# Substitutions in a nanobody against a cardiolipin synthase N-terminal domain-containing protein

The target is a cardiolipin synthase N-terminal domain-containing protein from Planococcaceae.

Target sequence: MGKKKNDSSMVGKAVTVAETALTLYTLQDVAKQKDFKMGNKLIWTPIVTFGKFVGPAAYYMFGRKSK

Starting nanobody, numbered sequentially along the chain: QVQLVESGGGSVQAGGSLRLSCAASGNTDSIHIMGWFRQAPGKEREGVAALLKITGQTYYADSVKGRFTVSLDNAKNTVYLQMNSLKPEDTALYYCAAATQFHGYGPFSEELYNYWGQGTQVTVSA

Structure prediction before any mutation:
Amino acid sequence: MGKKKNDSSMVGKAVTVAETALTLYTLQDVAKQKDFKMGNKLIWTPIVTFGKFVGPAAYYMFGRKSK
Amino acid sequence: QVQLVESGGGSVQAGGSLRLSCAASGNTDSIHIMGWFRQAPGKEREGVAALLKITGQTYYADSVKGRFTVSLDNAKNTVYLQMNSLKPEDTALYYCAAATQFHGYGPFSEELYNYWGQGTQVTVSA
């Protein structure tokens, strides 16, 4: 299902809340890891913190080891 | 809501030091990032320093690295900017900013910060 083309302030606020929750969850996940597929904790922390949705996405795709 | 009040601005000769303070009040537990921005006359506002509260990590503009230090007193909900080796180019209105969200690319993206102080003037004489 595609998103509406015209976002309202309500949709924007909901997106921002989700973005913040994901970032906080992802930072906890980064902190728990001993090893990474690539990079390290010092590199992934700012990427996740300052990357909106893209930061956590990149972390789960390229940083987090699958188990 | 969060309110931010800057203080500590003033005039100083080149080579001098000043310490700015930013007292946060209201829902301060929701603050994740504190930042300092500055705007010189006729220029766009630029990021100076930022602090991520969760980890204590700090970020600085290249123009102030080694001269400015951002720090936080959690008990007072107050962030400080220690400015050493001041240059006339540092003359600007300095703003404190706070983010209760993670909505911006980079620590100096203005959209990241959803609360702003009124600003405090810093003037550095040659």

Every structure here is computed, and every binding outcome is inferred from those structures rather than measured.

## F102->L and Y105->H

All told, the mutant with F102->L and Y105->H is predicted to bind far more weakly than the starting design, which remains the running best. In the binder's CDR3, F102 lies against target T20, T23, L24 and T49 and makes a backbone hydrogen bond to T20, while binder Y105 rests on target G51 and K52. The mutant has no reliable placement. Both new side chains are smaller and may cover less surface, but their effects cannot be separated.

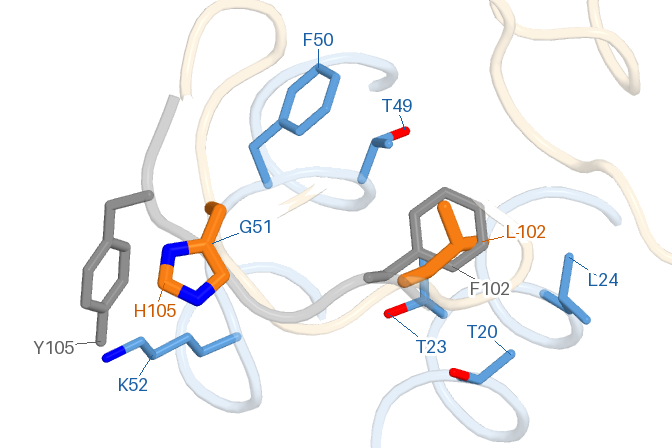
F102->L and Y105->H near target T20, L24, T49 and K52, with old side chains gray, new ones orange and target residues blue. Dashes in these pictures mark polar contacts in a single prediction; the text goes by what most predictions agree on, which may be fewer bonds.

## H103->D and G106->E

Here H103->D and G106->E are evaluated, and the result is a far looser predicted binder than the running best. In CDR3, H103 touches target T16 and hydrogen-bonds to target E19, and G106 shares a backbone hydrogen bond with target F50. No convincing complex emerges for the mutant. Aspartate may repel E19, or glutamate may disturb a backbone shape that glycine allows.

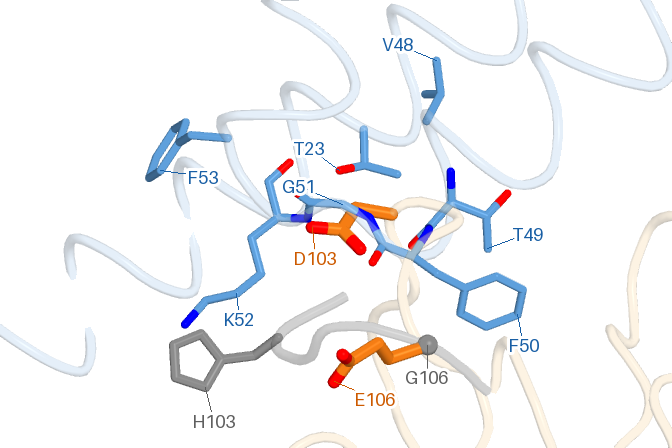
H103->D and G106->E laid onto the earlier pose, near target T49, F50 and K52.

## G104->R

The G104->R mutant is set against the running best, and its computed binding is far inferior. Binder G104, in CDR3, only grazes target F50 and K52, yet with arginine the binder cannot be placed reliably. The loop may need glycine's flexibility, or a long positive side chain may sit poorly near K52.

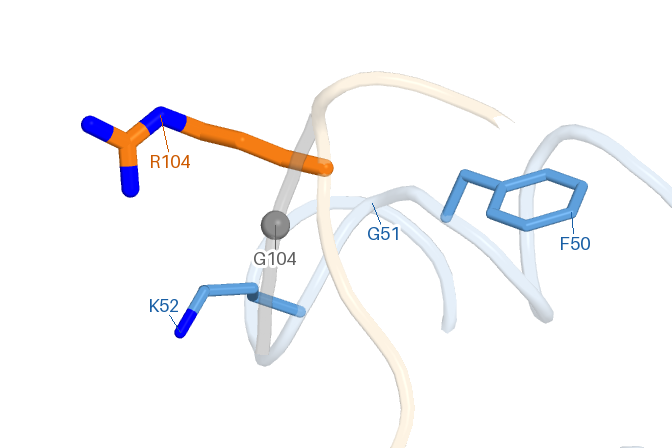
G104->R beside target F50, G51 and K52.

## F102->H and P107->R

Introducing F102->H and P107->R into CDR3 greatly decreases predicted affinity. Binder F102 covers the patch around target L24 and T49, and binder P107 leans on target F50. The mutant's position is too uncertain to assign new contacts. Both substitutions put polar groups where nonpolar ones were packed, so either could be responsible.

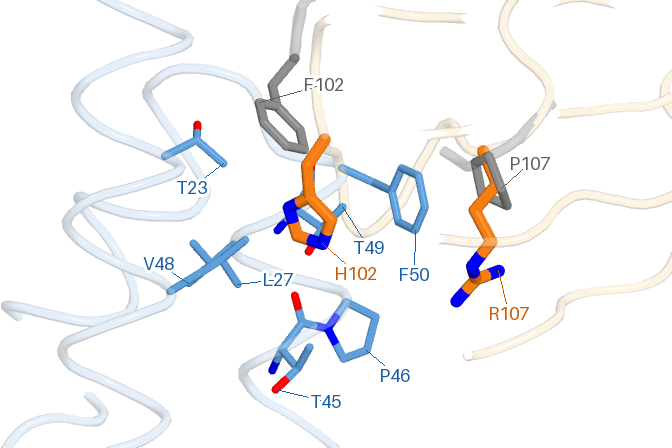
F102->H and P107->R laid onto the earlier pose, near target T23, T49 and F50.

## L52->F and Q57->L

Put simply, L52->F and Q57->L are predicted to make the binder stick more tightly. In CDR2, L52 meets only target T49, whereas F52 spans target T45, T49 and F50. Binder Q57 skims target L42, T45 and P46, whereas L57 settles against target K41 and L42. The broader ring and the leucine plausibly bury more nonpolar surface on this helical stretch, though neither can take the credit alone.

The binder also shifts. Its I54 now meets target L27 and Q28, and its T55 meets target V30. Binder I33 and Y59 give up their packing against target F50, and binder Q101 leaves target T16. This mutant becomes the running best, and both substitutions are carried forward.

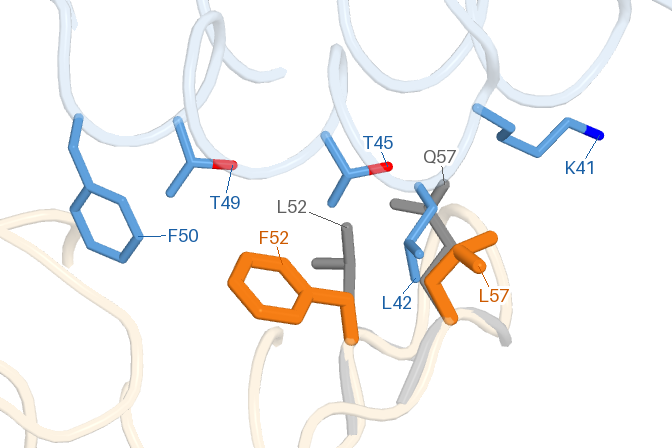
L52->F and Q57->L near target K41, L42, T45, T49 and F50, with the old binder laid onto the new pose.

## Y59->L and G106->L

All told, the mutant with Y59->L and G106->L is expected to bind far more weakly than the running best. Y59 in CDR2 hydrogen-bonds to the backbone of target L42 and lies along L42, T45 and P46, while binder G106 now only brushes target F50. The mutant yields no dependable arrangement. Leucine lacks the tyrosine hydroxyl and is less flexible than glycine, so the cost may arise at either site.

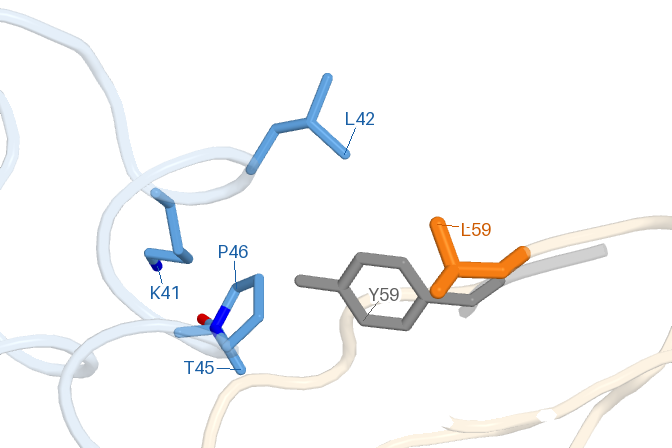
Y59->L beside target K41, L42, T45 and P46.

## H103->E

Here H103->E is evaluated, and the result is predicted to be about as tight a binder as the running best. Binder H103 now has only a glancing contact with target F50, and E103 is similarly peripheral to target F50 and K52. The glutamate seems too loosely engaged to profit from the lysine's opposite charge. It is not kept.

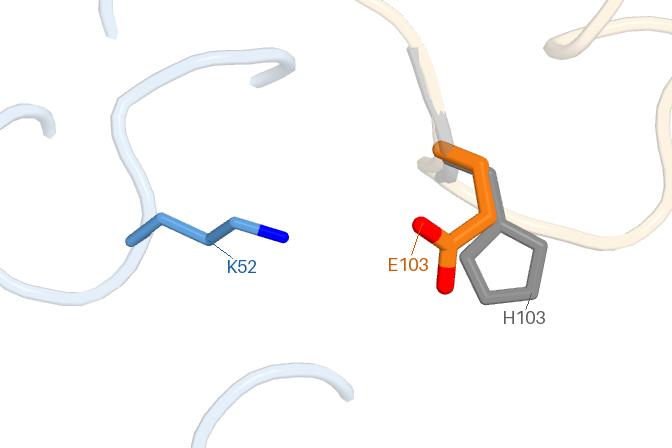
H103->E near target K52.

## F52->Y

The F52->Y mutant is set against the running best, and its modelled binding is far inferior. Either ring at binder position 52 contacts target T45, T49 and F50, although binder T55 loses its contact with target V30. That small difference does not explain so large a drop. One possibility is that the added hydroxyl is buried without a good hydrogen-bonding partner.

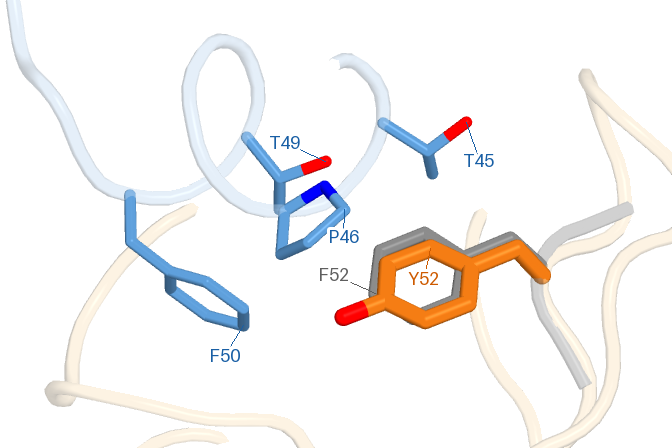
F52->Y among target T45, P46, T49 and F50.

## T55->V

Introducing T55->V into CDR2 increases predicted affinity. Binder T55 contacts target V30, A31, K41 and T45 and hydrogen-bonds to T45, whereas V55 nestles against target L27, A31 and T45. Valine resembles threonine in shape but has a methyl in place of the hydroxyl. A better nonpolar match with L27 and A31 appears to outweigh the lost hydrogen bond and the loss of packing between binder Y59 and target P46. V55 joins F52 and L57 in the running best.

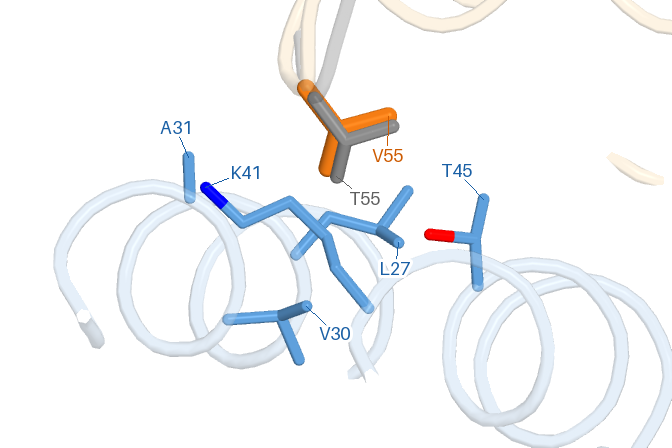
T55->V among target L27, V30, A31, K41 and T45.

## F52->L and Y105->R

Put simply, F52->L and Y105->R are predicted to make the binder stick far less tightly. Binder F52 bridges target T45, T49 and F50, while binder Y105 hardly reaches F50. The mutant finds no clear binding position. Losing the well-packed ring is a plausible cause, but the new charge in CDR3 could also contribute.

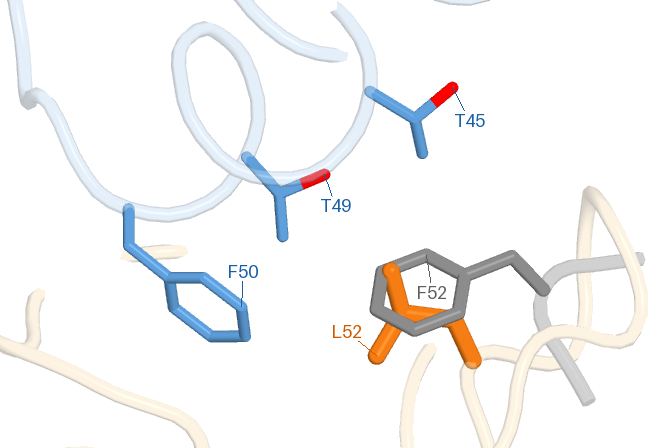
F52->L beside target T45, T49 and F50.

## Y59->F and G104->A

All told, the mutant with Y59->F and G104->A is computed to bind far more weakly. Binder Y59 rests on target L42 and T45 and hydrogen-bonds to the L42 backbone, while binder G104 lies at the fringe of target F50. Small as the changes are, the complex becomes uncertain. The missing hydroxyl, a more restricted CDR3 backbone or both may be to blame.

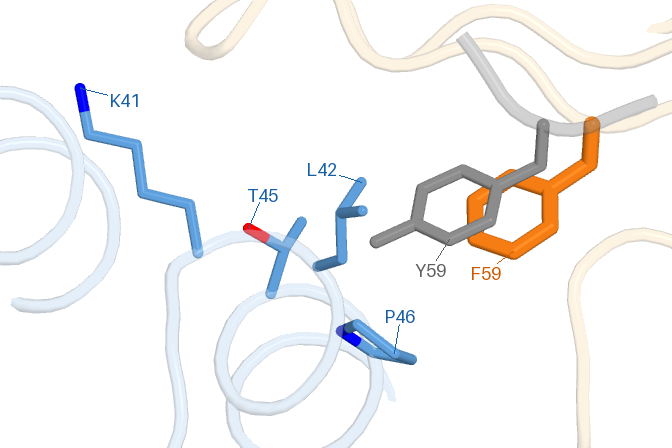
Y59->F beside target K41, L42, T45 and P46.

## F52->I and F102->P

Here F52->I and F102->P are evaluated, and the result is a far looser predicted binder than the running best. Binder F52 covers target T45, T49 and F50, and binder F102 covers target T20, T23, L24, L27 and T49. No trustworthy placement remains. Removing both rings probably hollows out the interface, and proline may also distort CDR3.

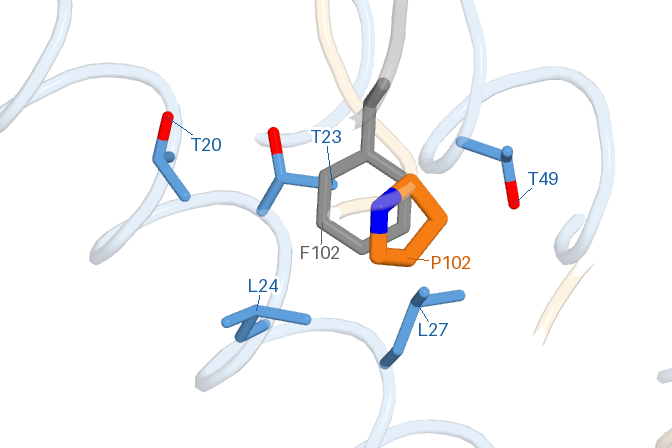
F102->P near target T20, T23, L24, L27 and T49.

## I54->L and F102->L

The mutant with I54->L and F102->L is set against the running best, and its predicted binding is inferior. In CDR2, L54 keeps the contacts that I54 makes with target L27 and Q28. Binder L102 retains target T23 and L24 but loses T20, L27 and T49, while binder Y59 regains target P46. The contacts point to leucine's shorter reach at 102, although an effect at 54 cannot be excluded.

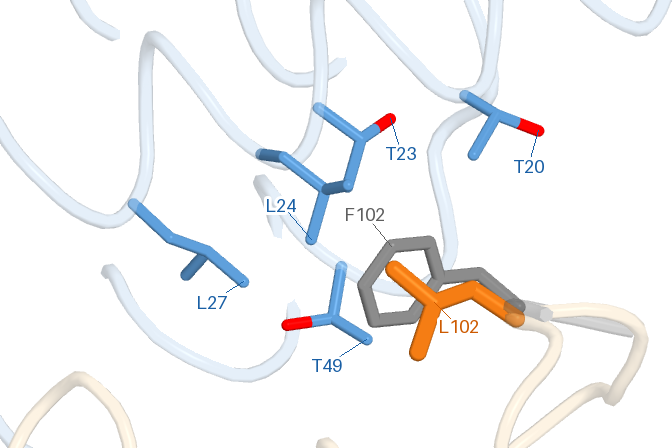
F102->L near target T20, T23, L24, L27 and T49.

## H32->W

Introducing H32->W into CDR1 sharply decreases predicted affinity. Binder H32 sits against target L24, and the tryptophan mutant has no well-defined position on the target. A larger nonpolar ring might seem a good partner for leucine, but there may be too little room for it here.

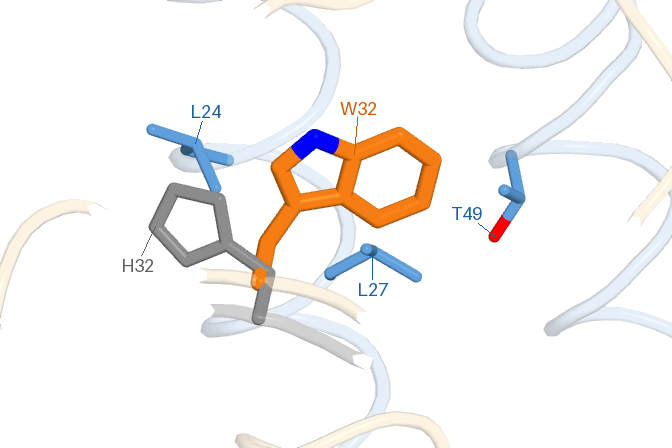
H32->W near target L24, L27 and T49.

## I33->F

Put simply, I33->F is expected to make the binder stick far less tightly. I33 in CDR1 makes only marginal contact with target T49, and the mutant gives no credible complex. That contact explains little, but the larger ring might crowd neighbouring binder residues that form the interface.

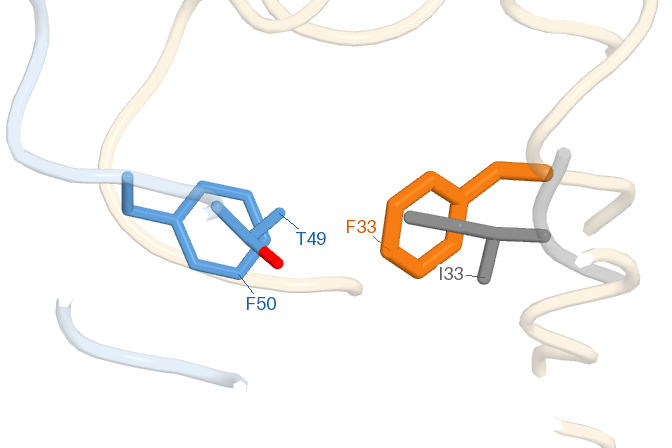
I33->F near target T49 and F50.

## F52->L and L57->T

All told, the mutant with F52->L and L57->T is predicted to bind far more weakly. Binder F52 fits against target T45, T49 and F50, and binder L57 against target K41 and L42. The replacements cannot be located reliably on the target. Shrinking both side chains, and making one polar, probably strips CDR2 of much of its nonpolar contact.

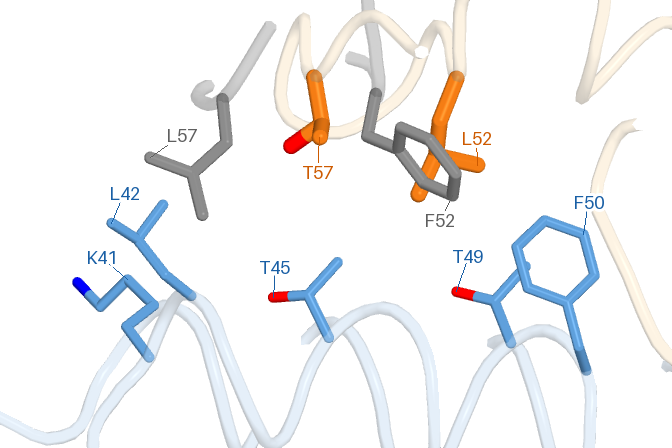
F52->L and L57->T near target K41, L42, T45, T49 and F50.

## V55->I and G106->P

Here V55->I and G106->P are evaluated, and the result is modelled as a far looser binder than the running best. Binder V55 fits among target L27, A31 and T45, while binder G106 just skirts target F50. The mutant's binding position is unresolved. Isoleucine may overfill the valine's niche, or proline may force an unsuitable bend on CDR3.

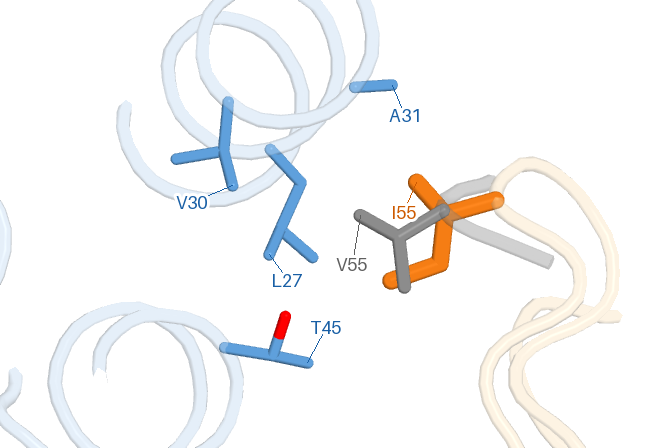
V55->I laid onto the earlier pose, near target L27, V30, A31 and T45.

## The design with L52->F, T55->V and Q57->L

The overall best design carries these three CDR2 substitutions. It is predicted to bind far better than the starting nanobody, with moderate confidence in the modelled interface.

Final sequence: QVQLVESGGGSVQAGGSLRLSCAASGNTDSIHIMGWFRQAPGKEREGVAALFKIVGLTYYADSVKGRFTVSLDNAKNTVYLQMNSLKPEDTALYYCAAATQFHGYGPFSEELYNYWGQGTQVTVSA

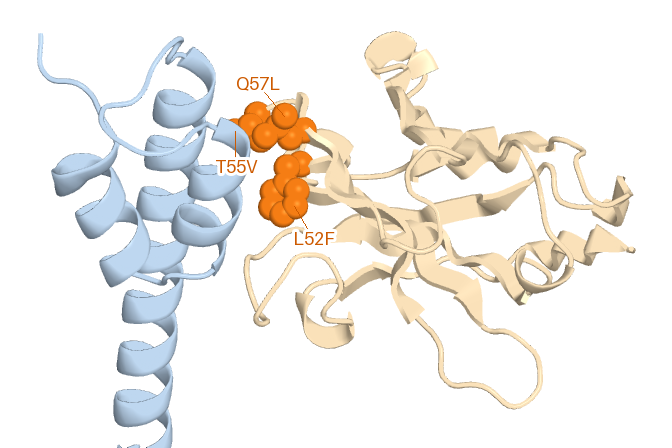
The whole final complex, with the target pale blue, the binder pale orange and the side chains that differ from the start as orange spheres.

## What this target wants from a binder

The predictions favor closely fitted, mostly nonpolar side chains against the target's helices. Phenylalanine at binder position 52 covers target T45, T49 and F50, and phenylalanine at 102 covers target T20, T23, L24, L27 and T49. Around them, the favored design has valine at 55 against target L27, A31 and T45, leucine at 57 against target K41 and L42, and isoleucine at 54 against target L27 and Q28. Binder Y59 supplies a hydrogen bond to the target L42 backbone, binder H32 meets target L24, and binder P107 and L112 rest on target F50.

Single substitutions argue against a hydroxyl at binder position 52 or 55, bulkier aromatics at 32 or 33, and arginine at 104, whereas 103 accepts glutamate without gain. Paired substitutions suggest, less firmly, keeping Y59 and the CDR3 stretch from G104 to P107 intact, and avoiding smaller side chains at 52 and 102.